Target, a DUF4232 domain-containing protein from Micrococcus: MGPAHESEAAPGVDEPDDRPVVPFAALDDDARRALLRLPASDVGGEGACGPADVRAALVFEDAALGHRYGTITITNAGAEPCSLRGYPGLGARGAYGHRFTPEVQQLPFTEGFQHGDEGAVATDLRVPAGGAAQVRIEWSGALGGAESEPLGDLVLQLHADQPPLRVEDAEREAADIGAFTSLRVGPFSLR

Starting design, a 64-residue minibinder: IDLSEKEFKKLLREFEKGASSFEFDGKKYLILAGNNDEKNNIINSIAEDEKGKERQFKFKMVKQ

Folding the sequences together gives this model.
Amino acid sequence: MGPAHESEAAPGVDEPDDRPVVPFAALDDDARRALLRLPASDVGGEGACGPADVRAALVFEDAALGHRYGTITITNAGAEPCSLRGYPGLGARGAYGHRFTPEVQQLPFTEGFQHGDEGAVATDLRVPAGGAAQVRIEWSGALGGAESEPLGDLVLQLHADQPPLRVEDAEREAADIGAFTSLRVGPFSLR
Amino acid sequence: IDLSEKEFKKLLREFEKGASSFEFDGKKYLILAGNNDEKNNIINSIAEDEKGKERQFKFKMVKQ
Repeated sequence: MGPAHESEAAPGVDEPDDRPVVPFAALDDDARRALLRLPASDVGGEGACGPADVRAALVFEDAALGHRYGTITITNAGAEPCSLRGYPGLGARGAYGHRFTPEVQQLPFTEGFQHGDEGAVATDLRVPAGGAAQVRIEWSGALGGAESEPLGDLVLQLHADQPPLRVEDAEREAADIGAFTSLRVGPFSLR
Repeated sequence: IDLSEKEFKKLLREFEKGASSFEFDGKKYLILAGNNDEKNNIINSIAEDEKGKERQFKFKMVKQ
């Protein structure tokens, strides 16, 4: 514990010179897992799509009544077919390195998607090499929090037995995700 | 799309082997993703035609 108050002695400005943000790519698996707010629902096991073989990227889709909607595309950039099961895990870190603690929910149908029923049902998916699947995402709530610390990394865990990966473009496509933004994520889906 | 038991089982074997494409109505489709709903004997897929246009498929097994 530092001293409670000794701040009024002499005028001075403490320089913020020790604030390195370790890039996501440089984090080890334990540090990456620590960014998750809610883990993936299922274990992937043998043949599952893994973070080394896929790319995840977010596209902003729509906004309504304080809610924002996006699609995360999971592309199999590996050489072999792989499978996805259940709901991904999700977490976030701000651009200044502070871990965000948003509420995260895994739901079969995210609000705001007009035709999500069949495509949003939680099922086992098979994704051939070069193929892709999708995850629907919605965020709402304290969106103004991003003004004080904008989103730096949106992290997505494919399966509970795997380290998470970074979702590309999320800091641009979902820049208003902040420290207290609520997030809802659907299951892996065909579209 | 209704398939005979023979047609459906052939498609299912290829899907389970991780096939990246299938042929339908004389056209080749590149599979983006799919799933096998074993309980209902349905294979669902999203695939691209040769121009890259996405199409959704639902193949149902019809008993003879």

The site centres on the target's strands and loops from T123 to A132, together with its last two residues, L190 and R191. Residues numbered above 64 always belong to the target here, and the rest to the binder. The binder's third strand makes backbone-to-backbone hydrogen bonds from L32 to A132 and from G34 to R126, while I31 rests against P128 and N35 against L125. On the fourth strand, I46 meets L190, and the helix hydrogen-bonds to R126 through the backbone of F15 and E16. All structures and binding outcomes are computed predictions, not measurements.

Problem: Is any binding penalty predicted from N35Q/Q56Y?

Solution: None, and no bonus either. Q35 adds a hydrogen bond to target T123, and Y56, on the fifth strand, leans against H115 and L190. F15 loses its bond to R126, which may offset these gains. The starting design stays.

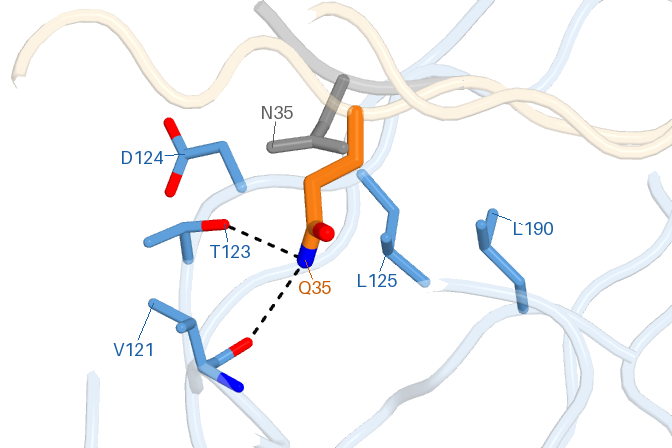
N35Q near target T123 and L125, with the old side chain gray, the new one orange and target residues blue. The close-ups each come from a single predicted structure, whose polar contacts are dashed; the text counts only contacts that most of the models share.

Problem: Is the I46S candidate predicted to be a stronger binder?

Solution: Yes, stronger. Serine gives up isoleucine's packing against target L190, but binder Q56 gains a hydrogen bond to the R191 backbone. A small polar side chain may leave the target's tail room to settle. I46S is carried forward.

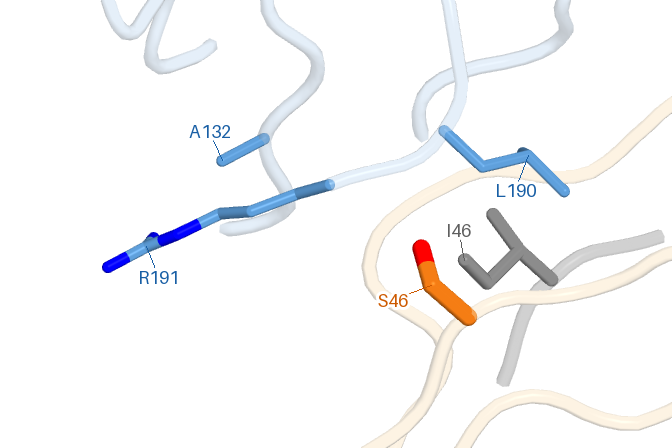
I46S beside target A132, L190 and R191.

Problem: How would you characterise the modelled outcome of E54D/Q56H?

Solution: Essentially unchanged binding is predicted. D54 preserves the salt bridge to target R191, and H56 the hydrogen bond to its backbone. Extra contacts with R191 from L32, E48 and H56 bring no clear benefit, and neither replacement is kept.

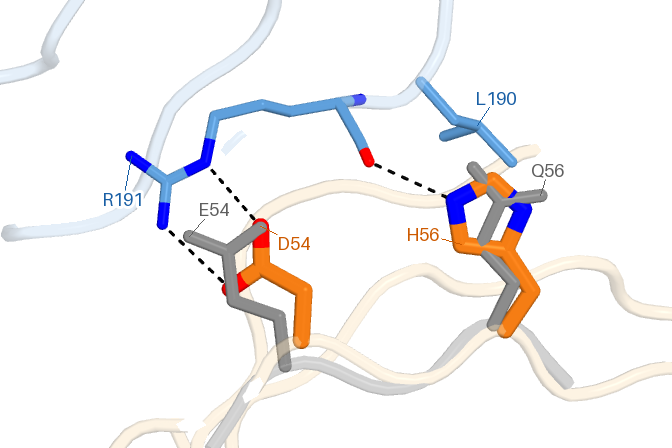
E54D/Q56H beside target L190 and R191.

Problem: Is any binding penalty expected from A33L?

Solution: Yes, a large predicted penalty. A33 lies midway along the third strand, lightly touching target V127, A132, L190 and their neighbours. With leucine, the binder cannot be placed reliably, perhaps because the bulk pushes the paired backbones apart. Alanine stays.

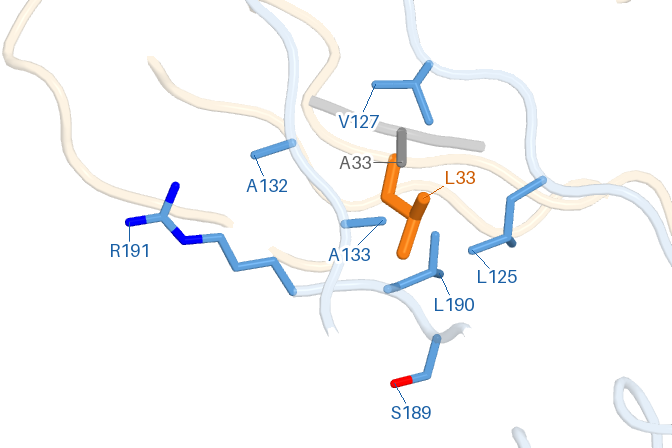
A33L laid onto the earlier design's pose, among target L125, V127, A132 and L190.

Problem: Is the A33W/N44D candidate modelled as a stronger binder?

Solution: No, it is predicted to be far weaker, and is dropped. Both original residues graze target L190, and the candidate has no dependable bound structure. Crowding by tryptophan would fit the A33L result, though N44D's share is unknown.

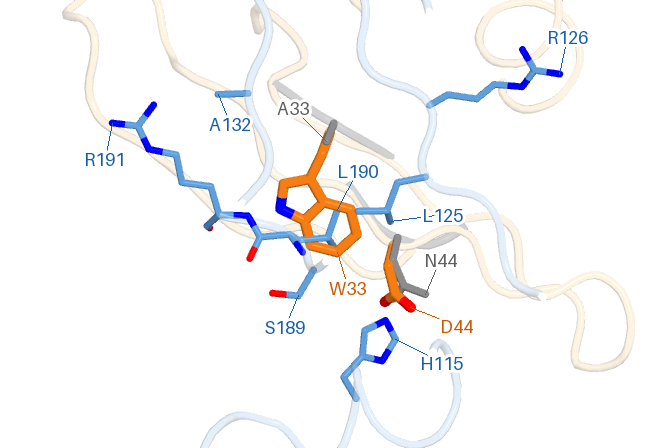
A33W/N44D laid onto the earlier design's pose, near target L125, A132 and L190.

Problem: What binding outcome is computed for S46W?

Solution: Severely impaired binding is predicted. Serine just brushes target A132, L190 and R191, whereas tryptophan yields no convincing complex. Its double ring probably needs more room than the target's tail allows, so serine remains.

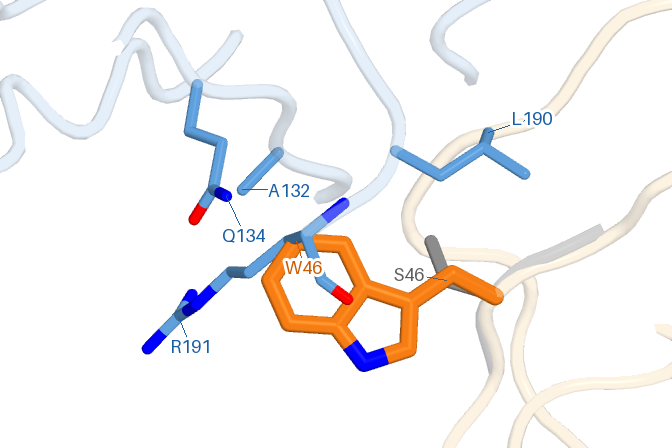
S46W laid onto the earlier design's pose, near target A132, L190 and R191.

Problem: Does E16Q/S46T carry any predicted binding penalty?

Solution: None, and no bonus either. Binder position 16 only grazes target R126 either way. T46 packs against R191 and hydrogen-bonds to its backbone, suggesting that another small hydroxyl side chain fits here. Neither replacement is adopted.

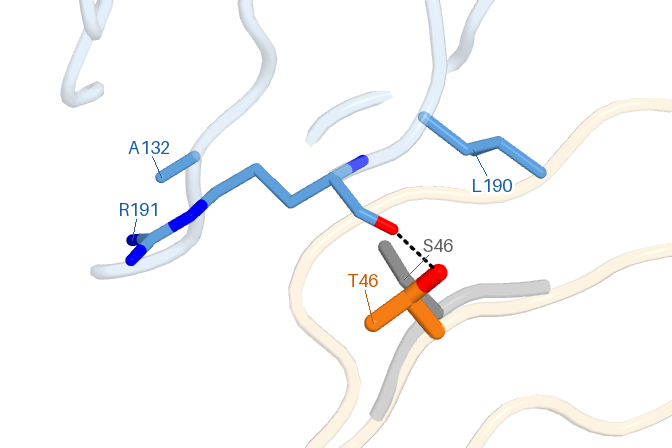
S46T beside target A132, L190 and R191.

Problem: Is the S46E candidate expected to bind more strongly?

Solution: No, it is a weaker binder in the prediction. Glutamate lies against target R191 without forming a salt bridge. Its length and charge may cost more than that contact repays, and S46 stays.

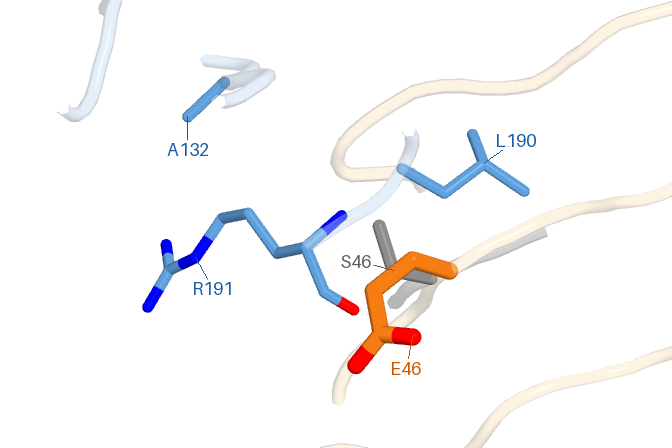
S46E beside target A132, L190 and R191.

Problem: How would you characterise the predicted effect of F15V?

Solution: Modelled binding is about unchanged. In the best design so far, this helix residue hardly reaches target R126, and the same holds for valine. The ring appears to contribute little to the interface, though F15 is retained.

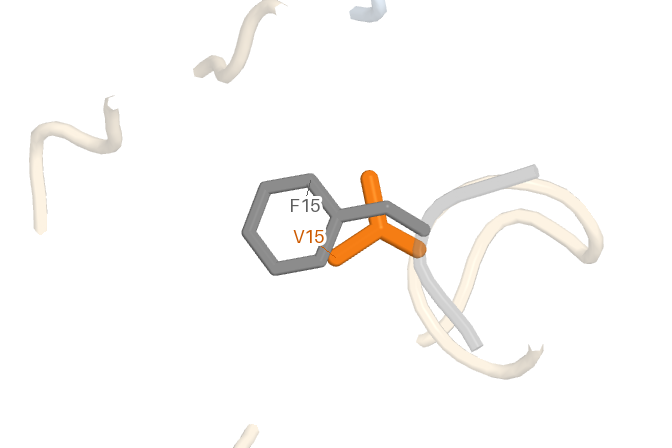
F15V, with no target residue close enough to be drawn.

Problem: Is any binding penalty computed for I31V?

Solution: None, nor any bonus. Both side chains rest on target P128, so this hydrophobic contact seems to tolerate one carbon fewer. The best design so far keeps I31.

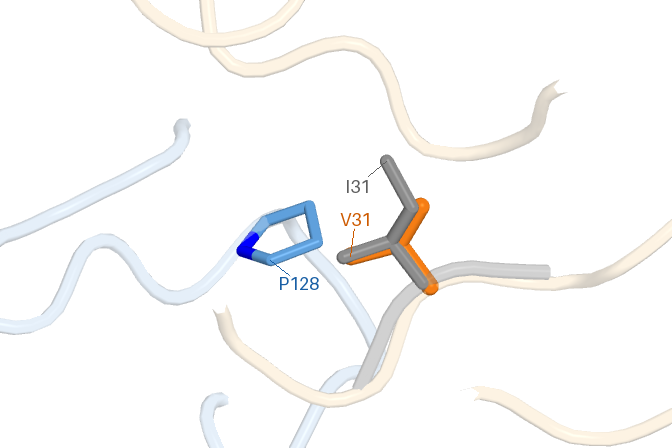
I31V beside target P128.

Problem: Is the L30R/N35I candidate predicted to be a stronger binder?

Solution: Yes, stronger. L30 has no lasting target contact, whereas R30 hydrogen-bonds to the G130 backbone. Further along the third strand, I35 keeps the contact with L125 and adds L190, a plausible match of hydrophobic side chains. Either could explain the gain, and both are kept.

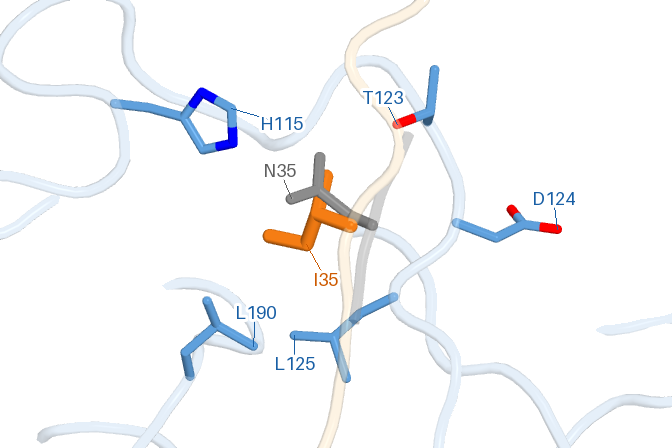
N35I near target T123, L125 and L190.

Problem: What is the modelled binding outcome of N36R/E54P?

Solution: Predicted binding is greatly impaired. N36 only skims target T123; R36 gains a backbone hydrogen bond with D124 but brings its positive charge close to R126. P54 loses the salt bridge to R191, and proline generally suits strands poorly. Either drawback could outweigh the added packing elsewhere, and the pair is discarded.

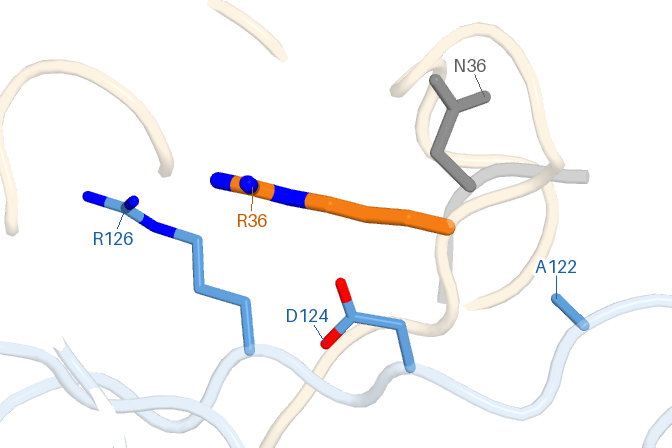
N36R near target A122, D124 and R126.

Problem: Is any binding penalty predicted from A33Q?

Solution: Yes, a heavy one. Alanine now sits against target L125, and glutamine leaves no trustworthy bound arrangement. Since polar glutamine and hydrophobic leucine fare alike, size is the likely problem. A33 remains.

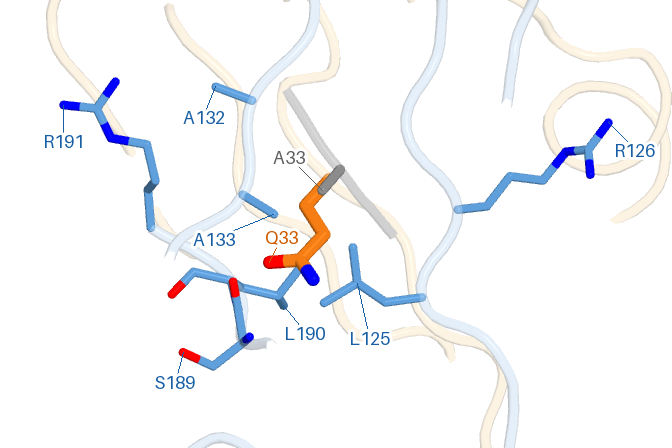
A33Q laid onto the earlier design's pose, among target L125, A132 and L190.

Problem: Is the S20Q candidate expected to be a stronger binder?

Solution: Yes, stronger. In a binder loop, serine scarcely reaches target P128, while the longer glutamine hydrogen-bonds to the A129 backbone. That reach probably helps; meanwhile, the helix's backbone bond to R126 shifts from F15 to E16. S20Q is kept.

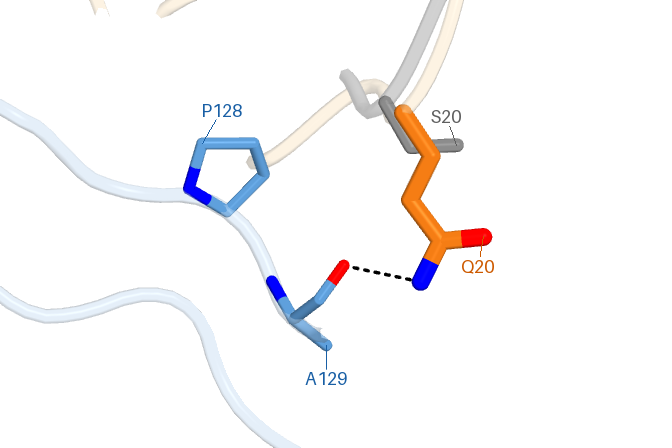
S20Q beside target P128 and A129.

Problem: How would you characterise the computed outcome of N36E?

Solution: Improved binding is predicted, and N36E is carried forward. The contacts do not readily explain it: position 36 loses its backbone hydrogen bond to target T123 and E16 loses its bond to R126, while I35 gains packing against D124. Longer-range attraction to R126 is one possibility.

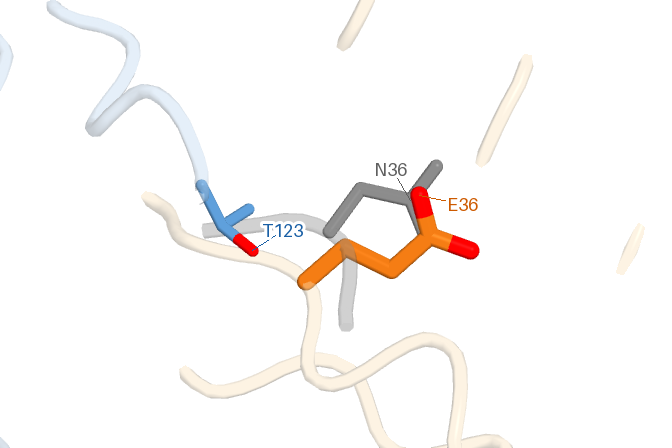
N36E beside target T123.

Problem: Does I31L/G34Y bring any modelled binding penalty?

Solution: None; it's a predicted bonus. L31 keeps the contact with target P128, and Y34 retains the backbone bond with R126 while adding packing against it. A33 also gains packing against V127, and E54 against R191. Aromatic rings often pair well with arginine, but the two replacements' effects cannot be separated. Both are adopted.

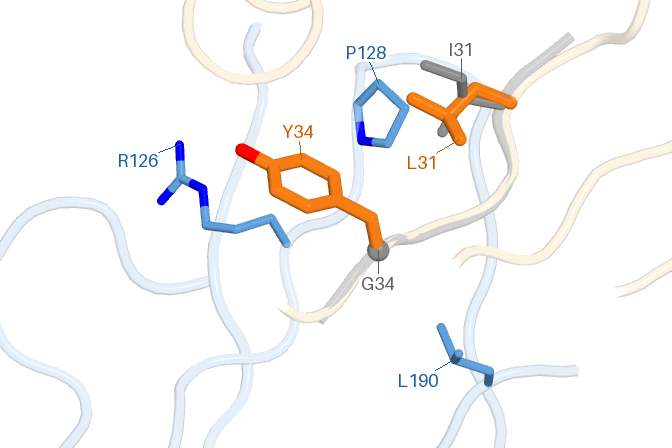
I31L/G34Y near target R126, P128 and L190.

Problem: Is the I35V candidate predicted to be a stronger binder?

Solution: No, it is expected to bind about as well. Isoleucine presses against target T123, L125 and L190, which valine only brushes, so that close packing appears dispensable. I35 stays.

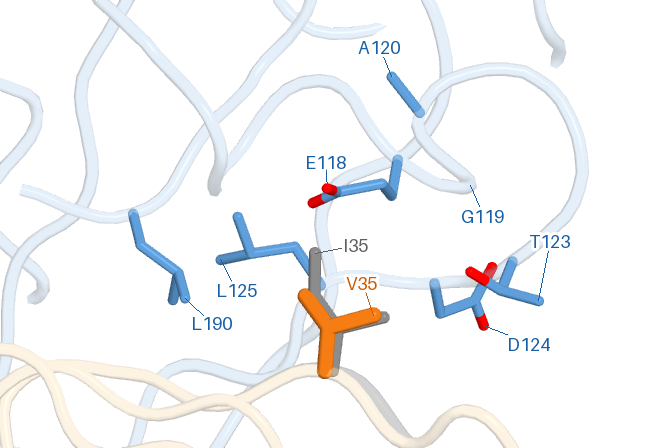
I35V near target T123, L125 and L190.

Problem: What binding outcome is predicted for A33L/E36D?

Solution: Modelled binding is sharply impaired, and neither replacement is kept. L33 adds target A133 and L190 to alanine's contacts with L125 and V127, while D36 loses a faint touch on T123. S46 and Q56 gain contacts too. Given the result for A33L alone, the extra contact may reflect crowding, although E36D could contribute.

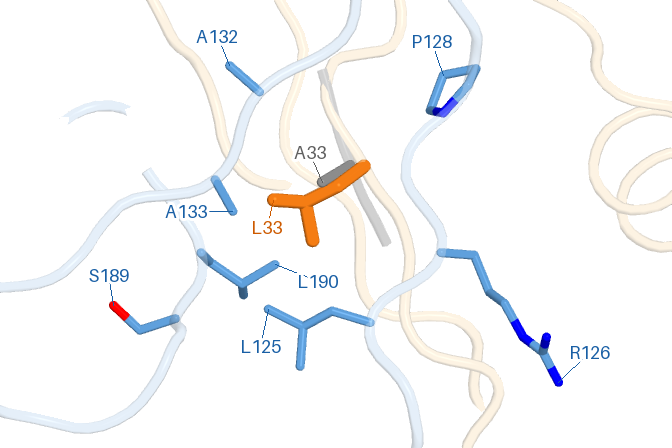
A33L among target L125, A133 and L190.

The best design overall carries S20Q/L30R/I31L/G34Y/N35I/N36E/I46S. Its interface is confidently modelled, and it is predicted to bind far better than the start.

Final design: IDLSEKEFKKLLREFEKGAQSFEFDGKKYRLLAYIEDEKNNIINSSAEDEKGKERQFKFKMVKQ

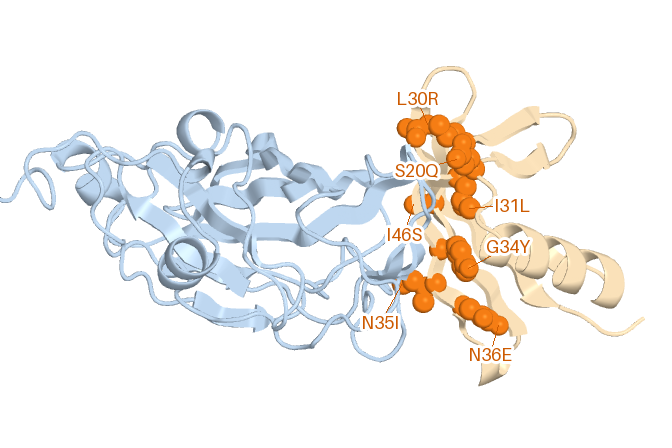
The whole final complex, with the target pale blue, the binder pale orange and side chains that differ from the start as orange spheres.

The predictions favor a binder whose third strand pairs with the target backbone, through position 32 to A132 and position 34 to R126, with a small alanine between them at 33. Aliphatic side chains suit position 31, against P128, and position 35, against L125 and L190, with some latitude in size. Arginine at 30 and tyrosine at 34 add contacts with G130 and R126, though each is supported only as half of a pair.

Around that strand, the predictions favor glutamine at 20 to reach the A129 backbone, glutamate at 36, and serine or threonine at 46 beside the target's tail. Target R191 is held by an acidic side chain at 54 and a hydrogen-bonding one at 56. The predictions disfavor larger side chains at 33, bulky or acidic ones at 46, and the combination of arginine at 36 with proline at 54.